# A minibinder against bis(5'-nucleosyl)-tetraphosphatase

The binder covered an exposed β-strand of the asymmetrical bis(5'-nucleosyl)-tetraphosphatase, together with the loops around it. This surface offered backbone groups for strand pairing and several leucine and aromatic side chains, bordered by charges of both signs.

Target sequence: MPTKVSAIETSCGFILVNFDSILLLQYPQGHWSFPKGHVEEGDSDHHSTASRELSEETGITMVSVDESWSERTEYTFTRKGKQIPKQVYWYLAETDQLDVTLSHEHTNYLWLRFEEAEEQITFEQEKNLLRSAWDHLRAKGRIV

Starting binder, 76 residues: MEKEVVVRIRASKENLKLASRFLKIVYVKRRAGEEAFDSARIIVGGQDGYILIIFTSEEALDLIREIFGDRIEIVQ

In silico complex, binder last:
Amino acid sequence: MPTKVSAIETSCGFILVNFDSILLLQYPQGHWSFPKGHVEEGDSDHHSTASRELSEETGITMVSVDESWSERTEYTFTRKGKQIPKQVYWYLAETDQLDVTLSHEHTNYLWLRFEEAEEQITFEQEKNLLRSAWDHLRAKGRIV
Amino acid sequence: MEKEVVVRIRASKENLKLASRFLKIVYVKRRAGEEAFDSARIIVGGQDGYILIIFTSEEALDLIREIFGDRIEIVQ
Repeated sequence: MPTKVSAIETSCGFILVNFDSILLLQYPQGHWSFPKGHVEEGDSDHHSTASRELSEETGITMVSVDESWSERTEYTFTRKGKQIPKQVYWYLAETDQLDVTLSHEHTNYLWLRFEEAEEQITFEQEKNLLRSAWDHLRAKGRIV
Repeated sequence: MEKEVVVRIRASKENLKLASRFLKIVYVKRRAGEEAFDSARIIVGGQDGYILIIFTSEEALDLIREIFGDRIEIVQ
């Protein structure tokens, strides 16, 4: 199975929950978002990318992935005057680990309940992503 | 009686395990319909390593004391 070869910059990430608390990271630019990172040549699939990046960024290694939910987001950003398209494949996972050891790249982290997480997230597209994941959890009886 | 109380606990490895246990118990209680725990929530974060628990009920405070003992500081 090939690592996805893409003309578009690709990252994978988790909406990661511990019961009803959600993990957000503060990125160096100051914005708050879910853990994610770029696909690398050694990754066997997008789940593996998300897991590797989570471990590298937070030290969290023991997760249980909800295989019945995934989403893809797409946006452009500017690098050296050029508009670069980017996509992120998002998965939903649970962990018992609240202990976070941040990589040097991130300045802070928070575990927040849904309402606080929704307010804390910087970008509206990612607030919508959280709402989608939460609606899924509610529909399967995981969250009231 | 909707005034929020905040307690603070140092975020050691041991206290984080207790916090995860607190989250589980509160999650179960909310699913069982115990309204005293509807507003109970936890904030874990920051490089300073604090755990904040926010709640509005005496029942939640009783549970916090049961789990964390004398490790808590009431902040608000």

The binder's second strand and the following loop lay along the target strand, with binder Val44 and Gly46 making backbone hydrogen bonds to target Trp111 and Tyr109, respectively. Its first helix crossed target Leu98 and Phe19, flanked by salt bridges from binder Lys13 to target Asp99 and from binder Arg30 to target Asp20.

Structures and binding changes alike were computed, not measured in the lab. Each candidate carried one or more binder mutations on top of the running best, which at first was the starting design.

## 1. Leu16Pro

Introducing Leu16Pro into the binder sharply lowered its predicted affinity. Proline still rested against target Asp99, as leucine had, but binder Lys13 lost its salt bridge to that aspartate. Proline lacks the amide hydrogen that a helix needs, so it probably distorted this stretch. The starting design was kept.

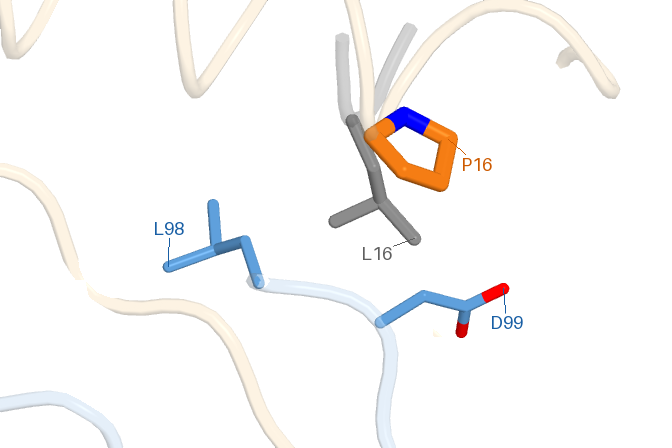
Leu16Pro, with the old side chain in gray, the new one in orange, and target Leu98 and Asp99 in blue. Here and below, any dashes link polar atoms that lie close in one sampled model; the discussion ignores those that don't recur across predictions.

## 2. Arg41His/Val44Ile

With Arg41His/Val44Ile, predicted affinity went up, and this candidate became the running best. Histidine stayed against target Arg113 and replaced arginine's salt bridge to target Glu116 with a hydrogen bond. Isoleucine kept its hold on target Trp111 while trading target Tyr109 for Leu98.

Binder Ser20 gained a hydrogen bond to target Asn18. Target Arg113 lost its hydrogen bonds to the binder's backbone, but also its close approach to binder Arg30. Less crowding of positive charge may have helped, though neither mutation was tested alone.

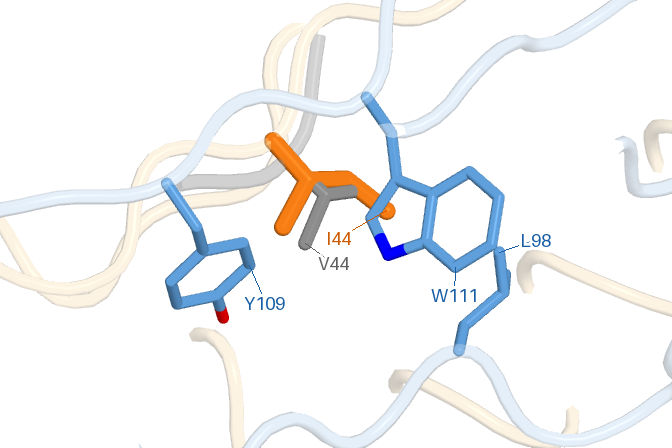
Val44Ile among target Leu98, Tyr109 and Trp111.

## 3. Leu16Glu/Ser20Arg/Tyr27Gln

The Leu16Glu/Ser20Arg/Tyr27Gln variant was predicted to be a far worse binder than the running best and was discarded. Binder Leu16 had touched target Asp99, Ser20 had met target Asn18 and Leu98, and Tyr27 had lain against target Phe19 and Arg142. The variant could not be placed reliably. An acid beside an aspartate, a bulky replacement for serine and a missing aromatic ring were all plausible causes.

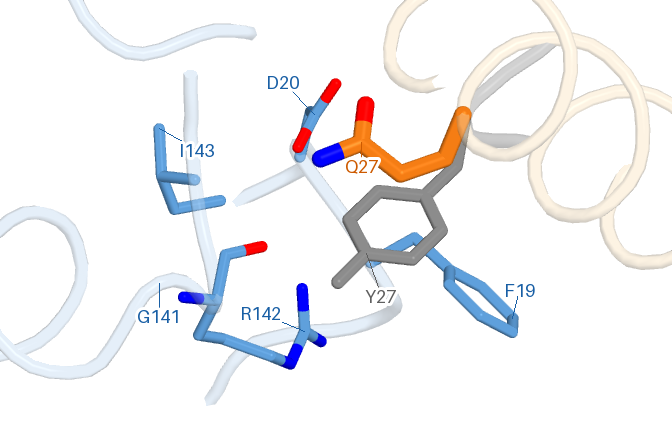
Tyr27Gln, with the variant laid onto the earlier design's pose, near target Phe19, Asp20 and Arg142.

## 4. Gly45Phe

Once the binder acquired Gly45Phe, the modelled complex was more stable, and the mutation was carried forward. Glycine had only grazed the target strand, whereas phenylalanine packed against target Leu110. Covering that hydrophobic side chain was the likely benefit, although binder Ser20 also picked up a hydrogen bond to the backbone of target Asp96.

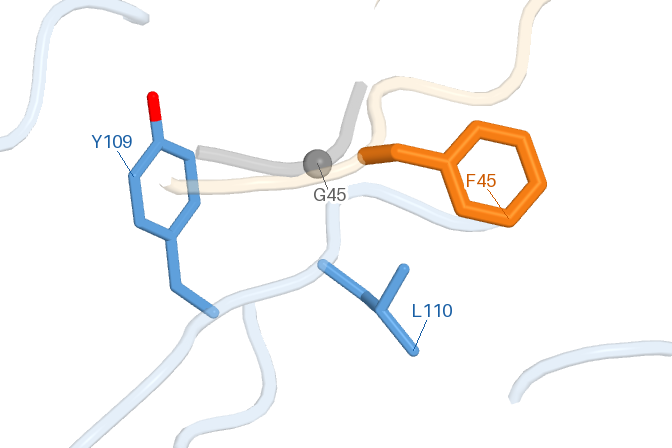
Gly45Phe beside target Tyr109 and Leu110.

## 5. Phe45Trp

Phe45Trp was expected to leave binding about as it was. Tryptophan sat on target Leu110 just as phenylalanine had. The site apparently had room for the larger ring but offered it nothing more, and the running best kept phenylalanine.

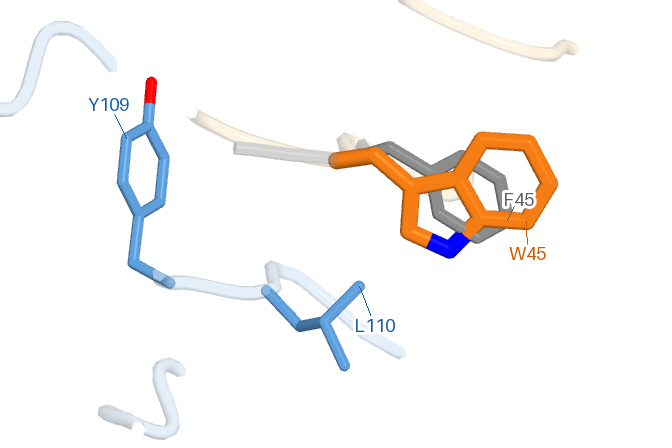
Phe45Trp beside target Tyr109 and Leu110.

## 6. Lys13Arg/Leu23Glu/Ile44Thr

Introducing Lys13Arg/Leu23Glu/Ile44Thr greatly reduced predicted affinity, and the candidate was dropped. No dependable binding mode emerged. Binder Leu23 and Ile44 had both covered target Leu98, so making them charged or polar probably spoiled a hydrophobic patch. Lys13Arg preserved the charge that had faced target Asp99 and looked the mildest change, though it was not isolated.

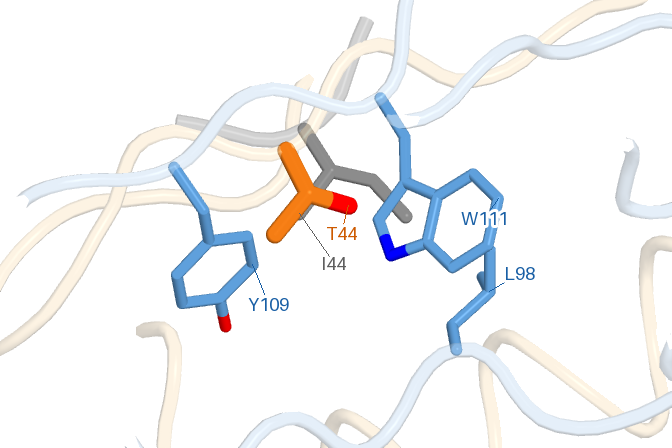
Ile44Thr with target Leu98, Tyr109 and Trp111.

## 7. Ile44Gly

For the Ile44Gly mutant, computed affinity fell steeply, so isoleucine stayed. It had packed against target Leu98 and Trp111 and paired with the Trp111 backbone, and without it the binder's position became uncertain. Glycine can make the same backbone bond in principle, which suggested that the side chain mattered, through burial, through stiffening the strand, or both.

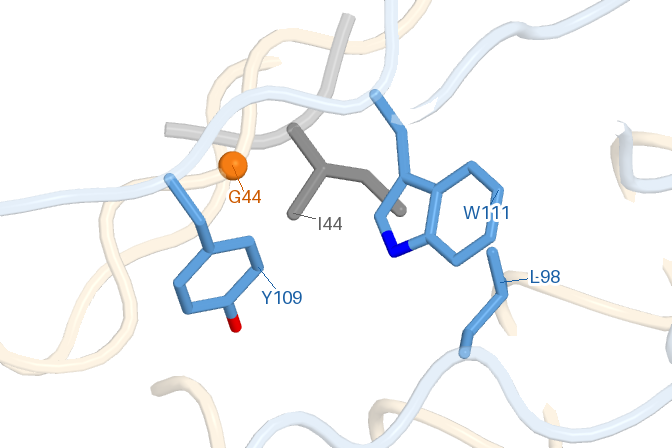
Ile44Gly with target Leu98, Tyr109 and Trp111.

## 8. Arg31Ile/His41Asp/Ile43Tyr

Arg31Ile/His41Asp/Ile43Tyr gave a much poorer predicted binder than the running best and was not kept. Aspartate formed a salt bridge with target Arg113, which histidine had simply leaned on, but it also lay near the negative charge of target Glu116. Tyrosine retained Ile43's packing and added a hydrogen bond to that glutamate. Binder position 31 lost its hydrogen bond to the backbone of target Gly141. The repulsion and lost contacts may have outweighed the new polar bonds.

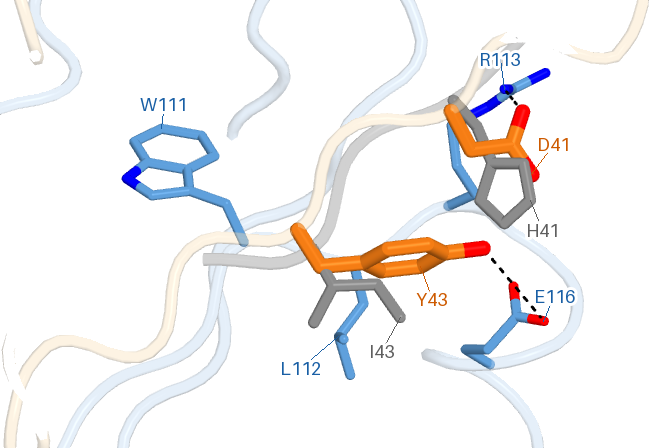
Ile43Tyr and His41Asp near target Trp111, Leu112, Arg113 and Glu116.

## 9. Ala19Leu/Phe45Gly/Asp62Arg

With Ala19Leu/Phe45Gly/Asp62Arg in the binder, the complex was predicted to be far less stable, and the running best stood. Leucine made fuller contact with target Leu98 than alanine had, but binder Leu16 lost that contact and binder Ser20 lost its hydrogen bonds to the target. Glycine gave up the packing on target Leu110, undoing an earlier gain and probably contributing to the drop. Binder position 62 had no consistent target contact in either form.

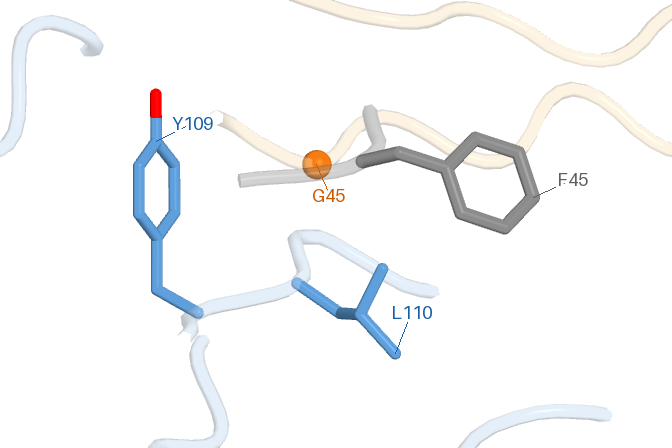
Phe45Gly beside target Tyr109 and Leu110.

## 10. Arg31Lys/Ile44Val/Phe45Met

Arg31Lys/Ile44Val/Phe45Met was expected to improve binding and became the running best. Lysine kept the hydrogen bond to the backbone of target Gly141 and added contact with target Val144. Valine moved from target Leu98 back to Tyr109 while holding Trp111, and methionine took over the packing on target Leu110.

Binder Leu23 and Gln47 also settled against target Asn18 and Asn108, respectively. The slimmer side chains may have allowed a closer overall fit, but the credit belonged to the set.

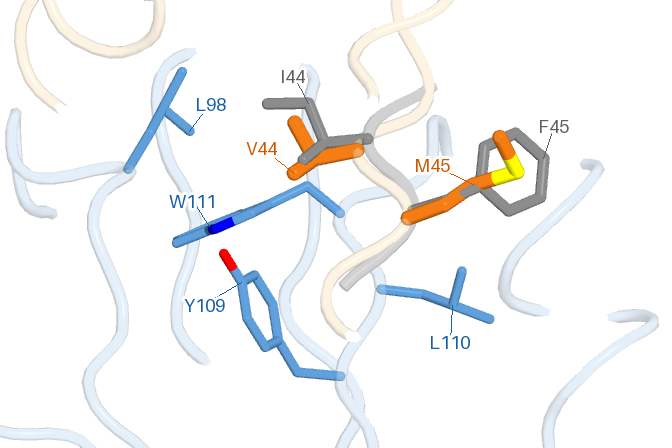
Ile44Val and Phe45Met with target Leu98, Tyr109, Leu110 and Trp111.

## 11. Lys13Asn/Ser39Gln

Introducing Lys13Asn/Ser39Gln lowered predicted affinity, and the pair was set aside. Lysine had formed a salt bridge with target Asp99, which the shorter, neutral asparagine hardly reached. Binder position 39 only brushed target Arg113 before and after. The missing salt bridge was the likelier cause, though binder Leu23 also came away from target Asn18.

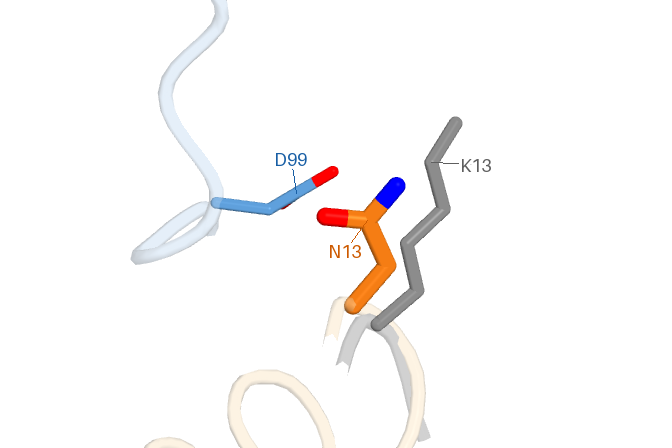
Lys13Asn opposite target Asp99.

## 12. Tyr27Asp/His41Glu

For Tyr27Asp/His41Glu, predicted affinity dropped a long way, and neither mutation was retained. Aspartate still touched target Phe19 but lacked tyrosine's packing and hydrogen bond with target Arg142. Glutamate exchanged histidine's hydrogen bond to target Glu116 for a salt bridge to target Arg113, while approaching target Asp20. As in candidate 8, an acid here met both the arginine and a like charge, which may have cancelled the benefit.

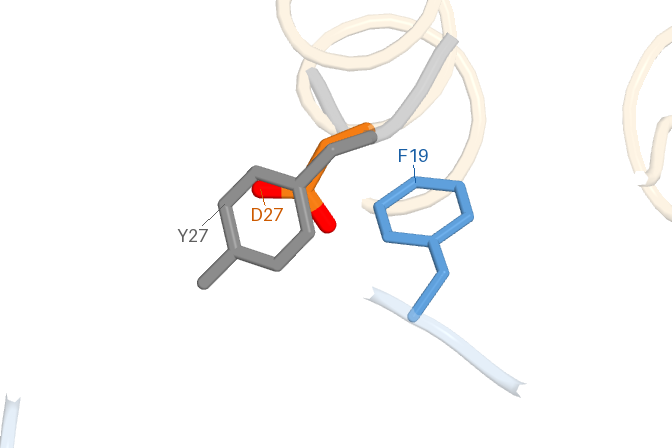
Tyr27Asp beside target Phe19, with the old binder laid onto the new pose.

## 13. Arg30Trp/Gln47Phe

The Arg30Trp/Gln47Phe variant was modelled as a far weaker binder than the running best and went no further. Tryptophan spread over target Arg142, Ile143 and Val144 but gave up arginine's salt bridge to target Asp20. Nearby, binder Tyr27 and Lys31 lost their hydrogen bonds to the target backbone. Phenylalanine reproduced glutamine's contacts with target Asn108, so suspicion fell mainly on the tryptophan.

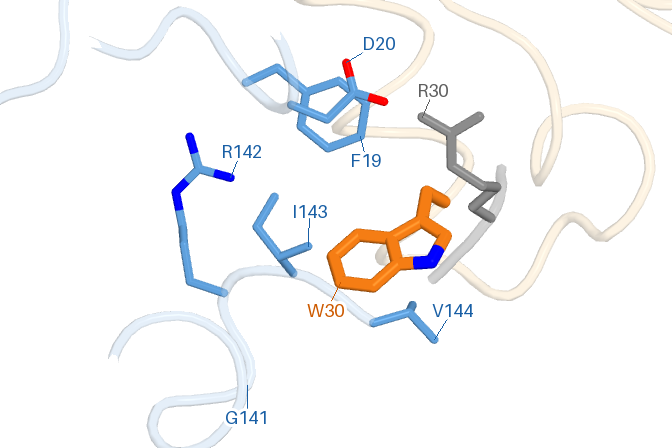
Arg30Trp among target Phe19, Asp20 and Gly141 through Val144.

## 14. His41Leu

When the binder acquired His41Leu, the computed complex became much less stable, so histidine remained. Leucine touched target Arg113 and Glu116 but could not hydrogen-bond to the glutamate. Binder Arg30 again approached target Arg113, and the binder helix lost contacts with target Asn18 and Phe19. This single mutation suggested that a purely hydrophobic side chain was poorly suited to a site between two charges.

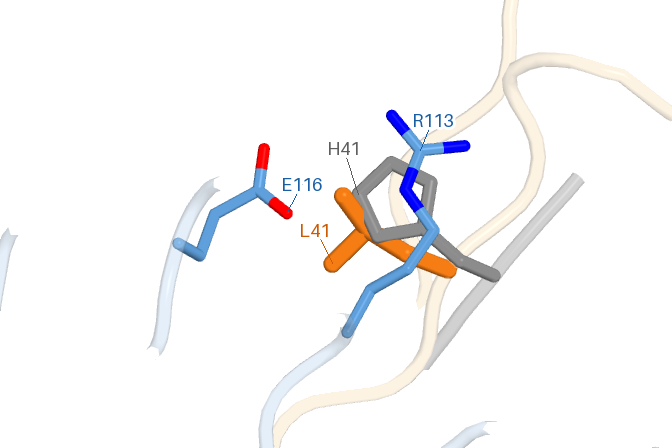
His41Leu beside target Arg113 and Glu116.

## 15. Lys13Phe/Val44Ile/Gly46Thr

Lys13Phe/Val44Ile/Gly46Thr was expected to weaken binding severely and was rejected. The binder had no trustworthy placement from which to read new contacts. Isoleucine had already been accommodated at position 44, which pointed toward the other mutations. Phenylalanine could not replace the salt bridge to target Asp99, and threonine may have disturbed the backbone pairing that glycine made with target Tyr109.

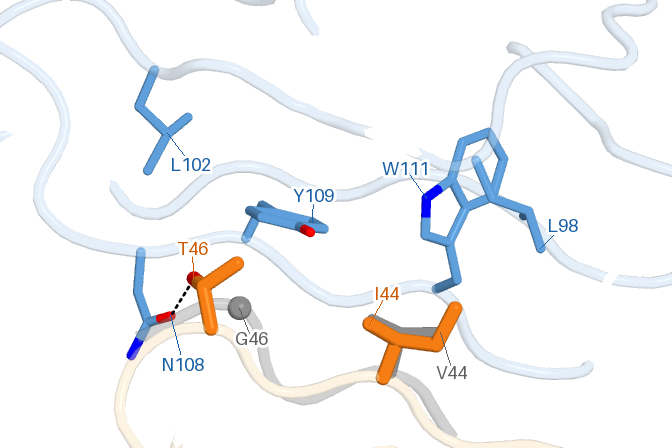
Val44Ile and Gly46Thr with target Leu98, Leu102, Asn108, Tyr109 and Trp111.

## 16. Lys31Asn/Val44Tyr

Introducing Lys31Asn/Val44Tyr cut predicted affinity heavily, leaving the running best unchanged. Asparagine lost lysine's contacts with target Gly141 and Val144. Tyrosine kept valine's contacts and also reached target Leu98, but the binder shifted, and its His41 and Ile43 lost their interactions with target Glu116. The ring may have been too large to fit without moving the binder.

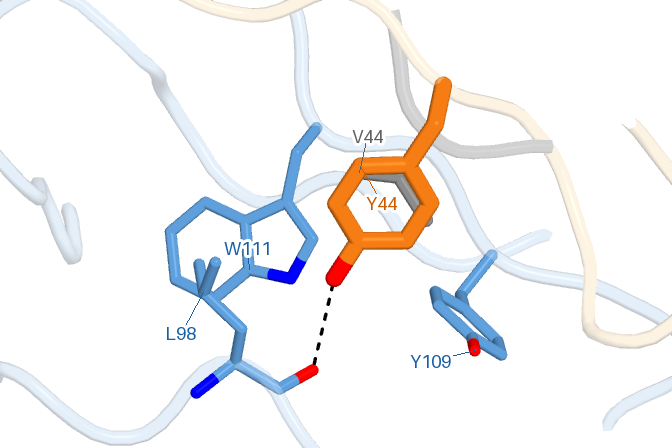
Val44Tyr among target Leu98, Tyr109 and Trp111.

## 17. Leu23Val/Ile42Leu/Gln47Glu

With Leu23Val/Ile42Leu/Gln47Glu, computed affinity was far lower, and the candidate was dropped. Binder Leu23 had spanned target Asn18, Phe19 and Leu98, whereas valine reached only Phe19. Binder position 42 went from glancing contacts to packing on target Leu98, while binder Leu16 and Ser20 came off it. Glutamate lost glutamine's hold on target Asn108. The new contact apparently did not repay the losses along the helix and loop.

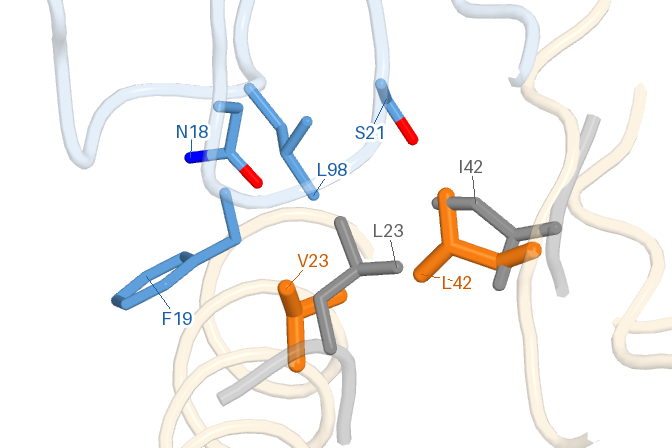
Leu23Val and Ile42Leu near target Asn18, Phe19, Ser21 and Leu98.

## 18. Ile43Lys/Gly46Lys

Ile43Lys/Gly46Lys was predicted to bind far worse than the running best and was discarded. No convincing arrangement of the complex was found. Isoleucine had lain against target Leu112 and Glu116, and glycine had paired with the backbone of target Tyr109. Lysine at 43 might have suited the glutamate, but a charge beside the leucine or a long side chain in place of glycine could have disrupted the strand pairing.

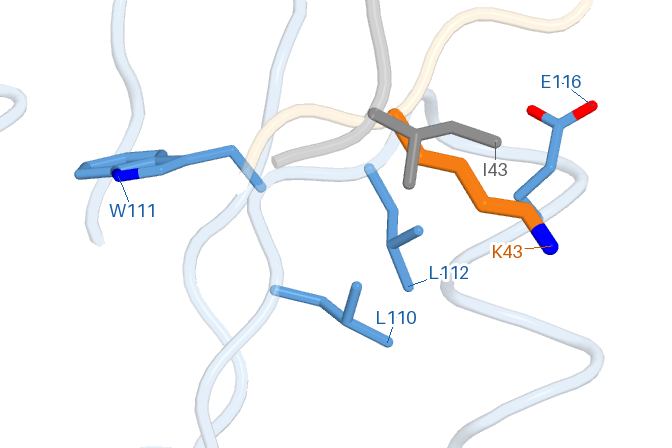
Ile43Lys with target Leu110, Trp111, Leu112 and Glu116.

## 19. His41Arg/Ile42Phe

With His41Arg/Ile42Phe in place, the modelled complex was much less stable, and the pair was not adopted. Arginine restored the original salt bridge to target Glu116, but binder Arg30 again lay close to target Arg113. Phenylalanine pressed on target Leu98, which isoleucine had only skimmed, while binder Leu16 lost that contact and binder Ser20 lost its hydrogen bond to target Asn18. Either crowded charges or displacement of the helix could have been responsible.

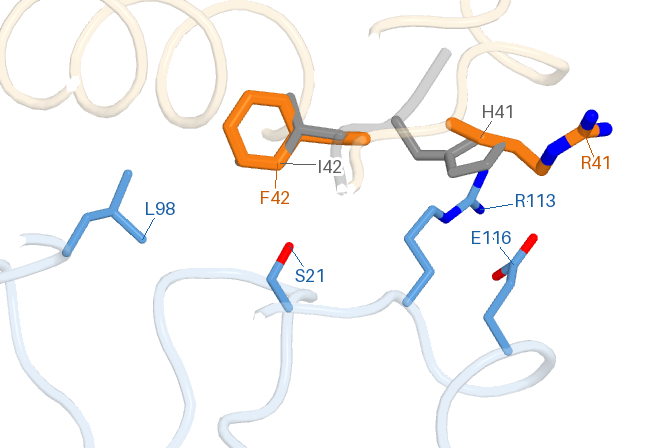
Ile42Phe and His41Arg with target Ser21, Leu98, Arg113 and Glu116.

## The resulting design

Candidate 10 was the overall best, with a confidently modelled interface and far better predicted binding than the start. It differed from the start by Arg31Lys/Arg41His/Gly45Met, position 44 having returned to valine.

Final sequence: MEKEVVVRIRASKENLKLASRFLKIVYVKRKAGEEAFDSAHIIVMGQDGYILIIFTSEEALDLIREIFGDRIEIVQ

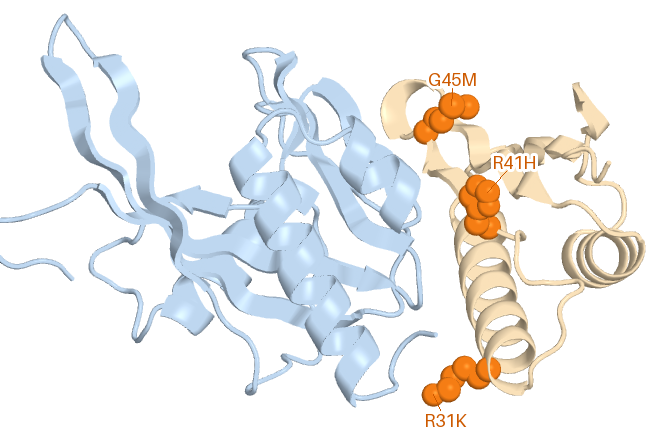
The whole final complex, with the target in pale blue, the binder in pale orange and the side chains that differ from the start as orange spheres.

## What this target wants from a binder

The predictions favored a binder strand paired with the backbone of target Tyr109 and Trp111 and supported by hydrophobic side chains. On the binder, that meant isoleucine at 43, valine or isoleucine at 44, and phenylalanine, tryptophan or methionine at 45 to cover target Leu110. Glycine was the safest choice at 46, though it was only replaced alongside other mutations. At 41 they favored histidine, which could lie against target Arg113 and hydrogen-bond to target Glu116.

Along the binder helix, the favored designs kept Leu16 and Leu23 on target Leu98, a small polar Ser20 at target Asn18, and Tyr27 against target Phe19 and Arg142. Basic binder residues held the ends: Lys13 at target Asp99, Arg30 at target Asp20, and Lys31 at the backbone of target Gly141. Most of these preferences rested on combined mutations and were correspondingly less certain.

The predictions most directly disfavored proline at binder position 16, leucine at 41 and glycine at 44 or 45. Combined mutations also argued against charges on the hydrophobic patches, acids at 41, and new contacts with target Leu98 from binder positions 19 or 42. An added salt bridge or packing contact was generally a poor trade when the helix lost its existing contacts along the way.